The surface this antibody Fv covers is a patch of strands and loops on a Transducin/WD40 repeat-like superfamily protein from flowering plants. It mixes acidic side chains with histidines, arginines and small hydrophobic residues. All the structures and binding effects here come from computation, and none has been measured.

Target sequence: MTDSSMVIDFGELPFDVDFHPTSPLVAAGIITGDLLLCPYATDSQPQRVLEVHAHDESCRTLRFINDGHAIVTGSPDCSILSTDVETRSAIARLENAHG

Starting design: VH: QVQLQQSGADLVRPGASVKLSCTASGFWFNNDRIHWVKQRPEQGLEWIGRIEEFDSGTKYAPKFQDKATLTADTSSNTAYLQLSSLTSEDTAVYYCGRIHLSGSWGQGTTLTVSS VL: DIVMTQSQKLMSTSVGDRVSITCKASQIIDKLIAWYQQKPGQSPKPLIYLVSKRYTGVPDRFTGSGSGTDFTLTINNVQSDDLADYFCLQHKKKPPTFGAGTKLELK

Co-folded model of the target and the binder:
Amino acid sequence: MTDSSMVIDFGELPFDVDFHPTSPLVAAGIITGDLLLCPYATDSQPQRVLEVHAHDESCRTLRFINDGHAIVTGSPDCSILSTDVETRSAIARLENAHG
Amino acid sequence: QVQLQQSGADLVRPGASVKLSCTASGFWFNNDRIHWVKQRPEQGLEWIGRIEEFDSGTKYAPKFQDKATLTADTSSNTAYLQLSSLTSEDTAVYYCGRIHLSGSWGQGTTLTVSS
Amino acid sequence: DIVMTQSQKLMSTSVGDRVSITCKASQIIDKLIAWYQQKPGQSPKPLIYLVSKRYTGVPDRFTGSGSGTDFTLTINNVQSDDLADYFCLQHKKKPPTFGAGTKLELK
């Protein structure tokens, strides 16, 4: 077995993590309400953290959907957000009226 | 980087309404929010509310719920703060800003309410 | 609402000194605190977020620390350009709330 492992540093402890199904990309939700998207490579380049300001409160859950074209996030702010992974732009926000 | 340009100083009479603007230059990232803050010398900084540009979703501090209305125009990358039924207590500097890793604030708009 | 208390309203210092500005939250805010610098006639400038992380372009003589309810902004080797008002902000609970500020001036 090789010992070549990679450590991905989000800068904060994540509440949830998911790996993109086909690309070298990992997502993390953190206490600020941000969704962090971290491309990873095994060369000597530092990882770059790409930030999506998904929620007013902590970003607690997340999952890549639609073969990794979108990512869905959930928060105690009582909303669910879907985000286009390529553009990092919001697609839709669902407010939970029956909280 | 996003830069925020606010509308110029305004002098208005009590009882009137005013609409202050905050225009983002460059790309307005679709998940970002524009926050509004009121500053008076003896009262400090007070959060008014914020608006999310892509769906115009708003949240307000309870103190400002009947005073302030936040709107946005996606075609012009502009957020607006409307203040109604103006009194001398509304005399302040008003800032728009972003709260996140790359945060930036506009230069502020001085509003004077004078009889 | 969460009250953010900056007990020192005014602090006098000299160039080269080390200054600590404190902020106490009325309830636990985890790490959801930021610090801002404001000079007369200017908008607030972000300095520190998540307790201790510096915004891009902020000199490393500005450091943040603390946990729970007690937080500190430390300015090492104070420069004349550091003379300003300093505010803390909590953003754990809506509405976000600011401290009343601490003014830093030269002796």
């Amino acid at each position: 077995m090789t010992d070549s492992s990679m450590v991905i540093d989000f800068g904060e402890l994540p509440f949830d993590v998911d790996f993109h199904p086909t690309s070298p990309l990992v997502a993390a939700g953190i206490i600020t309400g941000d969704l962090l998207l971290c491309p990873y490579a095994t060369d000597s380049q530092p990882q770059r953290v790409l930030e999506v300001h998904a929620h007013d409160e902590s970003c607690r859950t997340l999952r890549f959907i639609n073969d990794g074209h979108a990512i869905v996030t959930g928060s105690p702010d009582c909303s669910i957000l879907s985000t286009d992974v390529e553009t990092r732009s919001a697609i839709a926000r669902l407010e939970n009226a029956h909280g | 980087q996003v830069q925020l340009q606010q509308s110029g100083a305004d002098l208005v009479r009590p009882g009137a309404s005013v609409k202050l603007s905050c225009t983002a230059s460059g790309f307005w990232f679709n998940n970002d929010r524009i926050h509004w803050v009121k500053q008076r010398p003896e009262q400090g900084l007070e959060w008014i509310g914020r608006i999310e540009e892509f769906d115009s979703g708003t949240k307000y501090a309870p103190k400002f719920q009947d005073k302030a209305t936040l709107t946005a125009d996606t075609s012009s990358n502009t957020a607006y703060l409307q203040l109604s039924s103006l009194t001398s207590e509304d005399t302040a500097v008003y800032y728009c800003g972003r709260i996140h890793l790359s945060g930036s604030w506009g230069q502020g708009t001085t509003l004077t309410v004078s009889s | 609402d969460i009250v953010m208390t900056q007990s020192q309203k005014l602090m006098s210092t000299s160039v080269g000194d080390r200054v600590s500005i404190t902020c106490k939250a009325s309830q636990i805010i985890d790490k959801l605190i930021a610090w801002y610098q404001q000079k007369p006639g200017q908008s607030p400038k972000p300095l520190i977020y998540l307790v201790s992380k510096r915004y891009t372009g902020v000199p490393d003589r500005f450091t943040g620390s603390g946990s729970g309810t007690d937080f500190t902004l430390t300015i090492n080797n104070v420069q004349s350009d550091d003379l300003a008002d300093y505010f803390c902000l909590q953003h754990k609970k809506k509405p976000p709330t600011f401290g009343a500020g601490t003014k830093l001036e030269l002796k």

Numbering runs sequentially along each chain, with no antibody scheme. Binder residues carry a VH or VL label, and unlabelled residues belong to the target.

## Step 1: VH 52

If VH E52->F is introduced, predicted binding improves. The glutamate forms a salt bridge with R93, whereas the phenylalanine packs against both R93 and L81. An arginine offers a flat face as well as a charge, which may explain why a ring suits it. This becomes the working design.

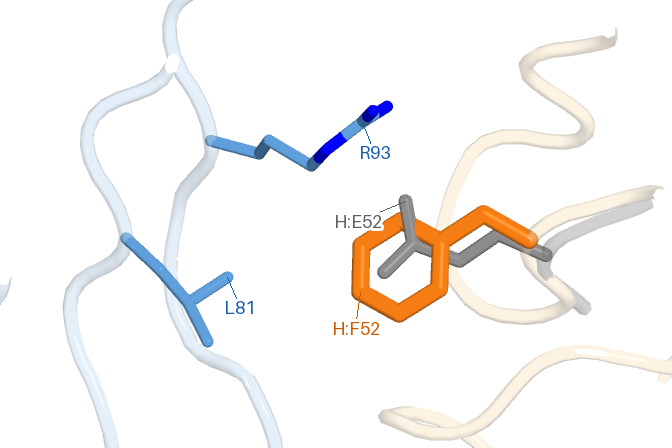
VH E52->F beside L81 and R93, with the old side chain gray, the new one orange and target residues blue. Throughout, dashed lines are the polar contacts of just the one model drawn; the text follows the consensus of the predictions, so the two can differ.

## Step 2: VH 31, VH 102 and VL 94

Think of VH N31->W, VH S102->R and VL K94->R together as a large predicted downgrade. The asparagine's hydrogen bond to the R88 backbone gives way to tryptophan packing along L50, E51, V52 and R88. VH R102 pairs with E51 but sits near the like-charged R48, while VL R94 keeps the salt bridge to D56. The pose shifts, perhaps to accommodate the added bulk, and the swaps are dropped.

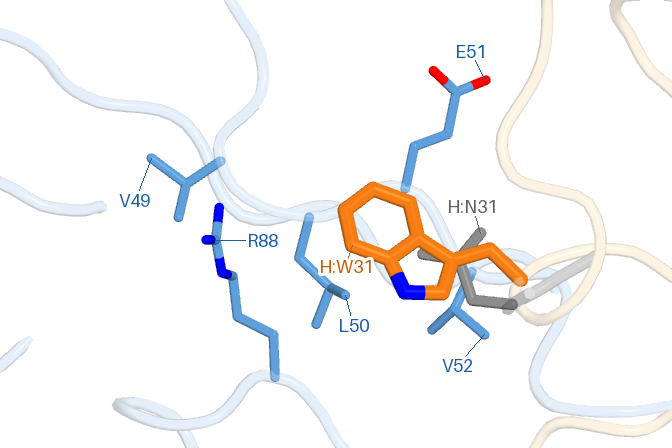
VH N31->W with V49 to V52 and R88, the old binder laid onto the new pose.

## Step 3: VH 28

Edited by VH W28->N, the binder is expected to bind less strongly. A hydrogen bond to S89 is traded for one to the R88 backbone, and farther off, VL K53 loses its salt bridge to E12. The large ring may steady this edge of the interface, so the tryptophan stays.

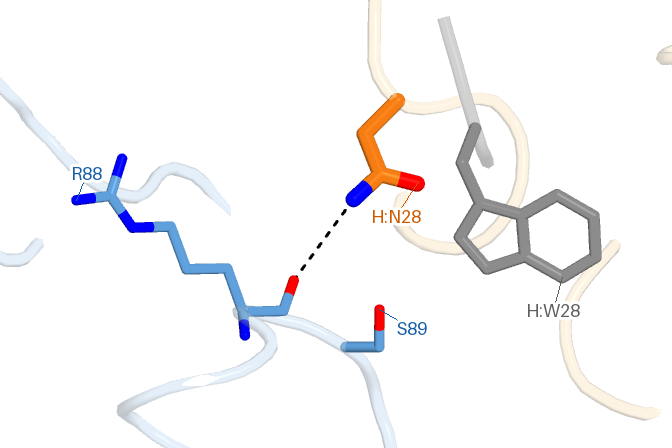
VH W28->N near R88 and S89.

## Step 4: VH 31, 33 and 50

The predicted effect on affinity of VH N31->A, VH R33->Y and VH R50->K is detrimental. VH R33 bonds to the backbone of H53 and A54 and forms a salt bridge with D56. Tyrosine gives up those bonds, though it still touches D56 and bonds to R93. The alanine loses the R88 backbone bond, while the lysine keeps its pairing with D56. Losing the arginine's network is a plausible cause, but it is not isolated. None of the three is kept.

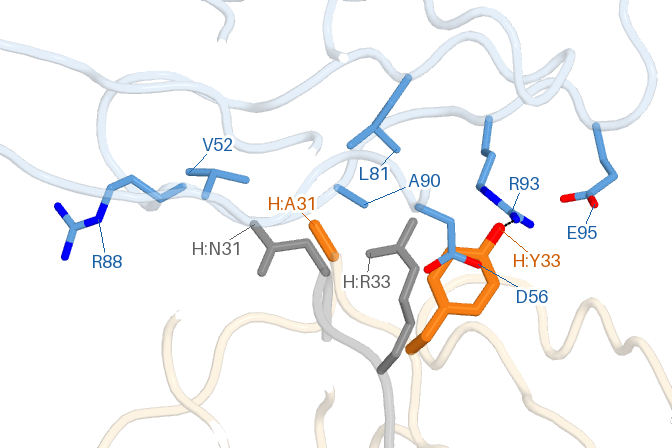
VH R33->Y and VH N31->A, with target residues including D56, R88, A90 and R93.

## Step 5: VH 55

If you make VH D55->A, predicted binding goes down sharply. Alanine still touches R93 and bonds to it through its own backbone, but the salt bridge is gone. VH N30 and VH N31 also lose their bonds to the target backbone. The aspartate's charge appears to anchor this region, and it stays.

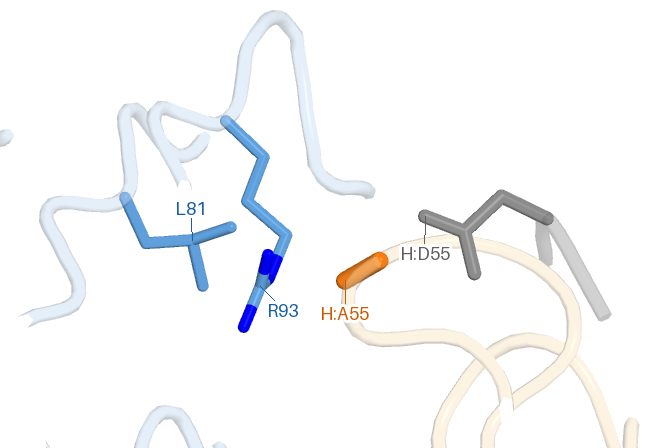
VH D55->A near L81 and R93, the old binder laid onto the new pose.

## Step 6: VH 52

For VH F52->H, the computed call is no real difference. Histidine still packs against R93 and adds a hydrogen bond to it, but no longer packs against L81. A flat ring against the arginine may be what counts here. The working design keeps phenylalanine.

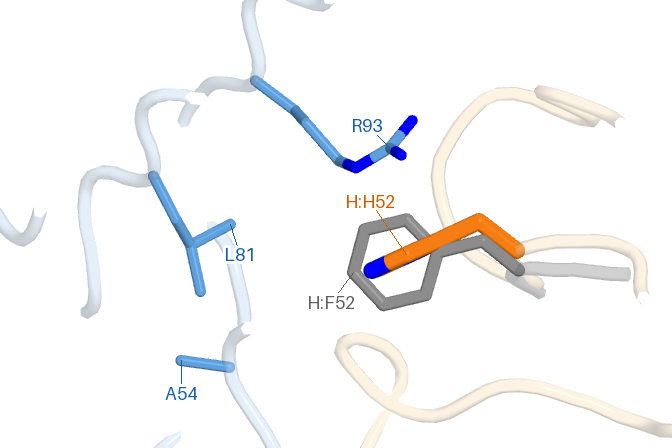
VH F52->H with A54, L81 and R93.

## Step 7: VH 31 and VL 50

If VH N31->I and VL L50->R are introduced, modelled binding weakens. Isoleucine trades the R88 backbone bond for packing on V52, L81, S89 and A90. Where the leucine rests on E12 and T32, arginine makes salt bridges with E12, D34 and E51. These gains may not repay the cost of pulling charges out of water, and VH R33 also loses packing on H55 and D56. Both swaps are dropped.

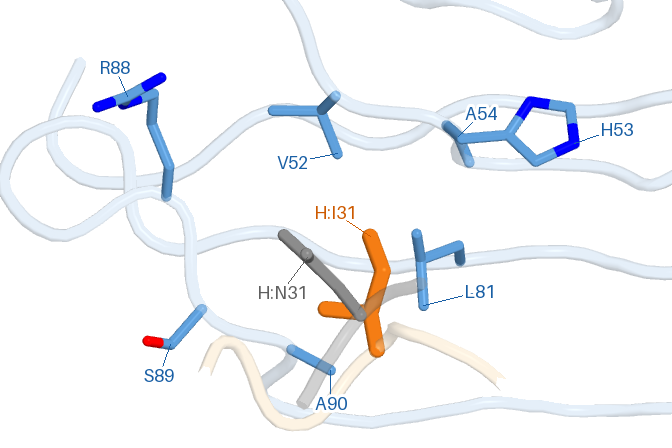
VH N31->I among target residues including V52, L81, R88, S89 and A90.

## Step 8: VH 30, 33 and 55

Think of VH N30->A, VH R33->N and VH D55->Y as a major downgrade to predicted binding. They remove side chains that bond to the A90 backbone, pair with D56 and pair with R93, respectively. The variant cannot be placed reliably on the target, so its contacts are unknown. Losing both salt bridges could plausibly explain that, and the working design stands.

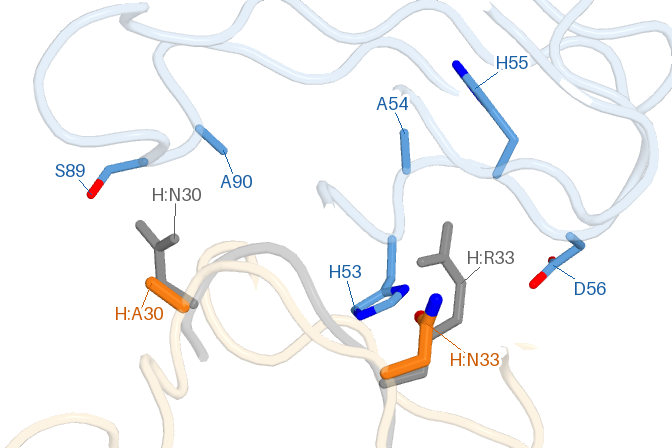
VH R33->N and VH N30->A, shown with H53 to D56, S89 and A90.

## Step 9: VH 31 and 54

With VH N31->Y and VH F54->L, the binder is predicted to bind far less strongly. In the working design, VH F54 lies along A90, I91, A92 and R93. Leucine may cover that stretch poorly, or tyrosine may crowd the spot by R88. The modelled complex is too uncertain to tell, and neither swap is kept.

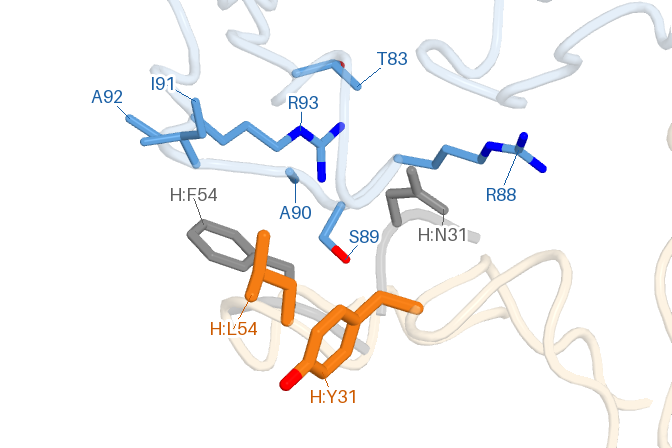
VH N31->Y and VH F54->L, with target residues including R88 to R93.

## Step 10: VH 55 and 99

The expected effect on affinity of VH D55->W and VH I99->Q is detrimental. Tryptophan packs on A90 and A92 in place of the salt bridge to R93, and glutamine settles against H53, which isoleucine only grazes. The pose moves and the pair is dropped. As in step 5, the loss fits a need for acid at VH 55.

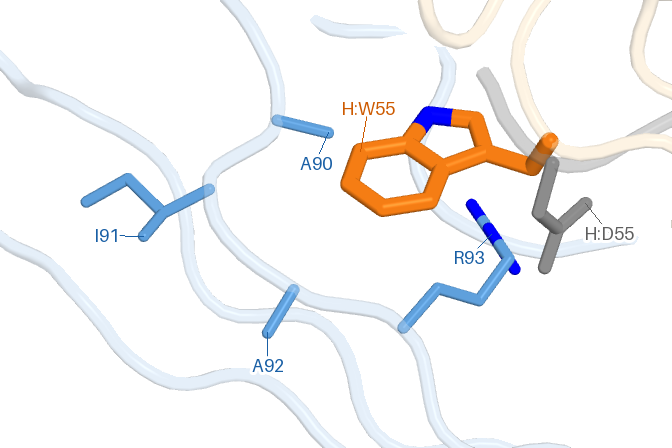
VH D55->W beside A90 to R93.

## Step 11: VH 100, VL 94 and VL 96

If you make VH H100->K, VL K94->Y and VL P96->L, predicted binding goes up. The histidine packs on H53, while the lysine reaches the backbone of T32, H55 and D56, where carbonyl oxygens would suit its amine. VL Y94 replaces a salt bridge to D56 with a hydrogen bond, and VL 96 has no lasting target contact either way. The lysine is a tempting explanation, but the credit belongs to the set. All three join the working design.

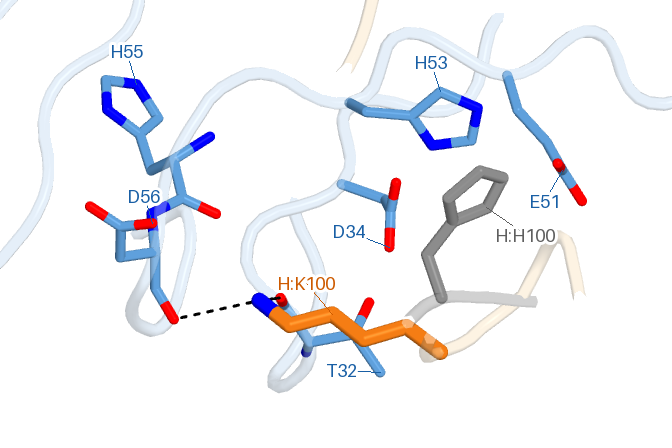
VH H100->K among target residues including T32, H53, H55 and D56.

## Step 12: VH 32, 57 and 100

For VH D32->Y, VH G57->D and VH K100->H, the computed call is worse. Histidine exchanges the lysine's backbone bonds for a bond to E51 and packing on H53. Tyrosine only brushes H53, which the aspartate packs against. VH D57 gains a salt bridge to R93 but sits near the acidic D56 and E95, which may offset it. The swaps are set aside.

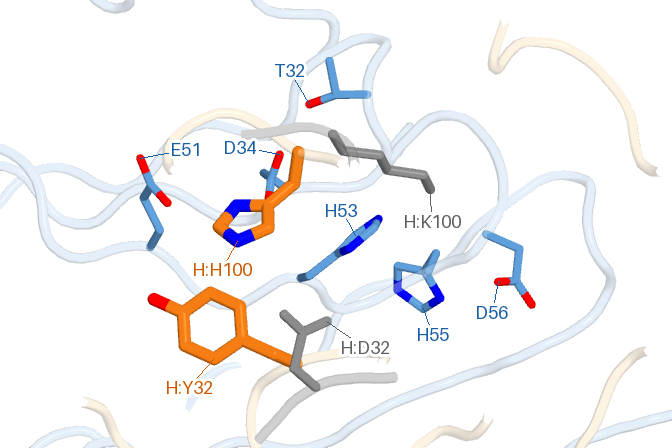
VH K100->H and VH D32->Y, with target residues including T32, E51, H53 and D56.

## Step 13: VH 32, VH 100 and VL 53

If VH D32->Y, VH K100->Q and VL K53->R are introduced, predicted binding weakens greatly. Glutamine rests on H53 without the lysine's backbone bonds, and tyrosine turns to E51. VL R53 keeps the bond to the G11 backbone but loses the salt bridge to E12. The result fits a preference for lysine at VH 100 without proving it. Nothing is carried forward.

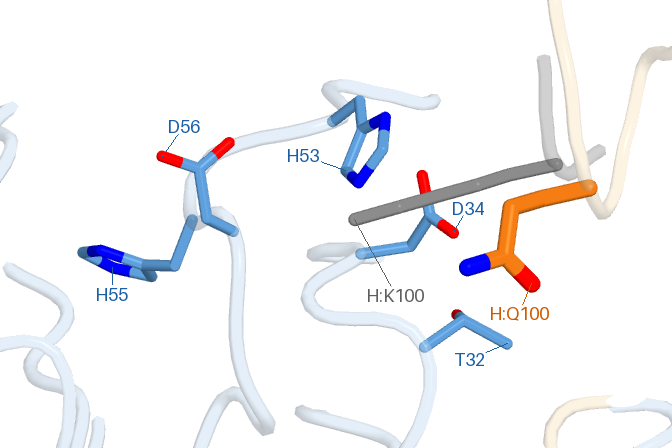
VH K100->Q with T32, D34, H53, H55 and D56.

## Step 14: VH 32, VL 31 and VL 53

Think of VH D32->Y, VL K31->R and VL K53->R as a steep predicted downgrade. Both arginines keep the lysines' salt bridges to E12, while the tyrosine loses steady contact with the target. These modest changes hardly explain so large a drop. VH Y32 is common to steps 12 to 14, which makes it a suspect, though it never appears alone. The working design is unchanged.

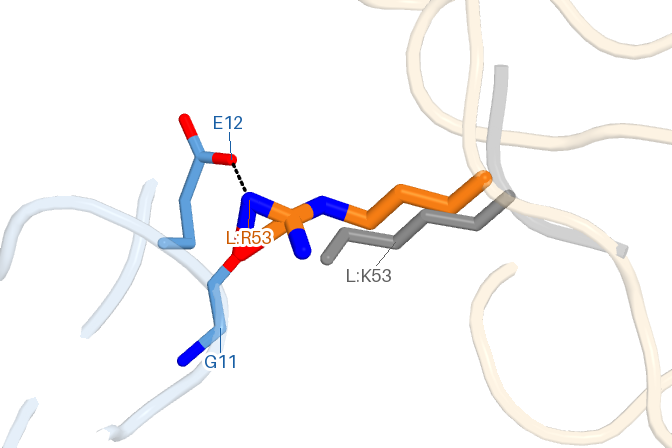
VL K53->R beside G11 and E12.

## Step 15: VH 53 and VL 91

Edited by VH E53->P and VL H91->E, the binder is expected to bind more strongly. Neither position holds a steady target contact before or after, and VH K100 even loses its bond to the H55 backbone. The contacts do not explain the gain, although an effect on loop shape is possible. Both swaps are kept.

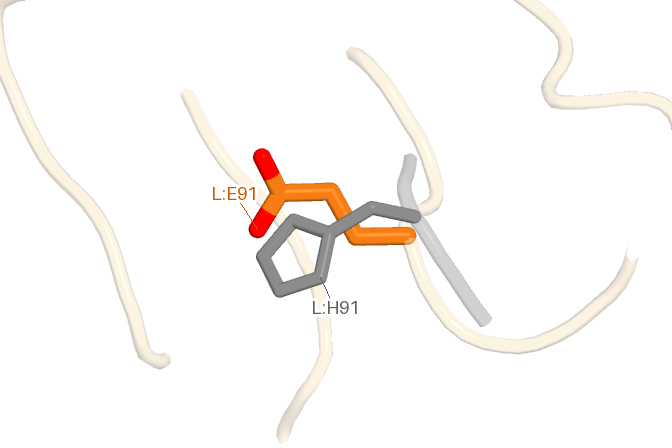
VL H91->E, with no target residue close enough to be drawn.

## The final design

The design from step 15 is the best overall, with a confidently modelled interface and far better predicted binding than the start. It carries VH E52->F, E53->P and H100->K, along with VL H91->E, K94->Y and P96->L.

Final design: VH: QVQLQQSGADLVRPGASVKLSCTASGFWFNNDRIHWVKQRPEQGLEWIGRIFPFDSGTKYAPKFQDKATLTADTSSNTAYLQLSSLTSEDTAVYYCGRIKLSGSWGQGTTLTVSS VL: DIVMTQSQKLMSTSVGDRVSITCKASQIIDKLIAWYQQKPGQSPKPLIYLVSKRYTGVPDRFTGSGSGTDFTLTINNVQSDDLADYFCLQEKKYPLTFGAGTKLELK

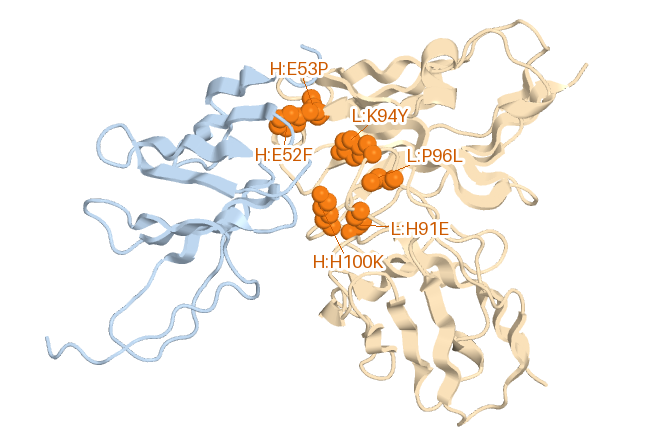
The whole final complex, with the target pale blue, the binder pale orange and side chains that differ from the start as orange spheres.

## What this target wants

Around R93, the predictions favor rings together with an acid: phenylalanine or histidine at VH 52, and aspartate at VH 55. They also favor tryptophan at VH 28, beside T87 and R88. These preferences rest on single swaps, so they are the clearest.

The rest comes from grouped swaps and final contacts. The favored design meets D56 with arginines at VH 33 and VH 50 and tyrosine at VL 94, while lysine at VH 100 bonds to the T32 and D56 backbone. VH F54 covers A90 to R93, VH N31 bonds to the R88 backbone, and VH D32 rests on H53. Lysines at VL 31 and VL 53 pair with E12, and leucines at VL 32 and VL 50 cover T32.

The predictions argue against removing the charge at VH 55 and, less directly, against replacing VH N31 or VH R33 or putting tyrosine at VH 32. Extra packing or salt bridges are no guarantee of a gain, and the models favor additions that leave the existing anchors in place.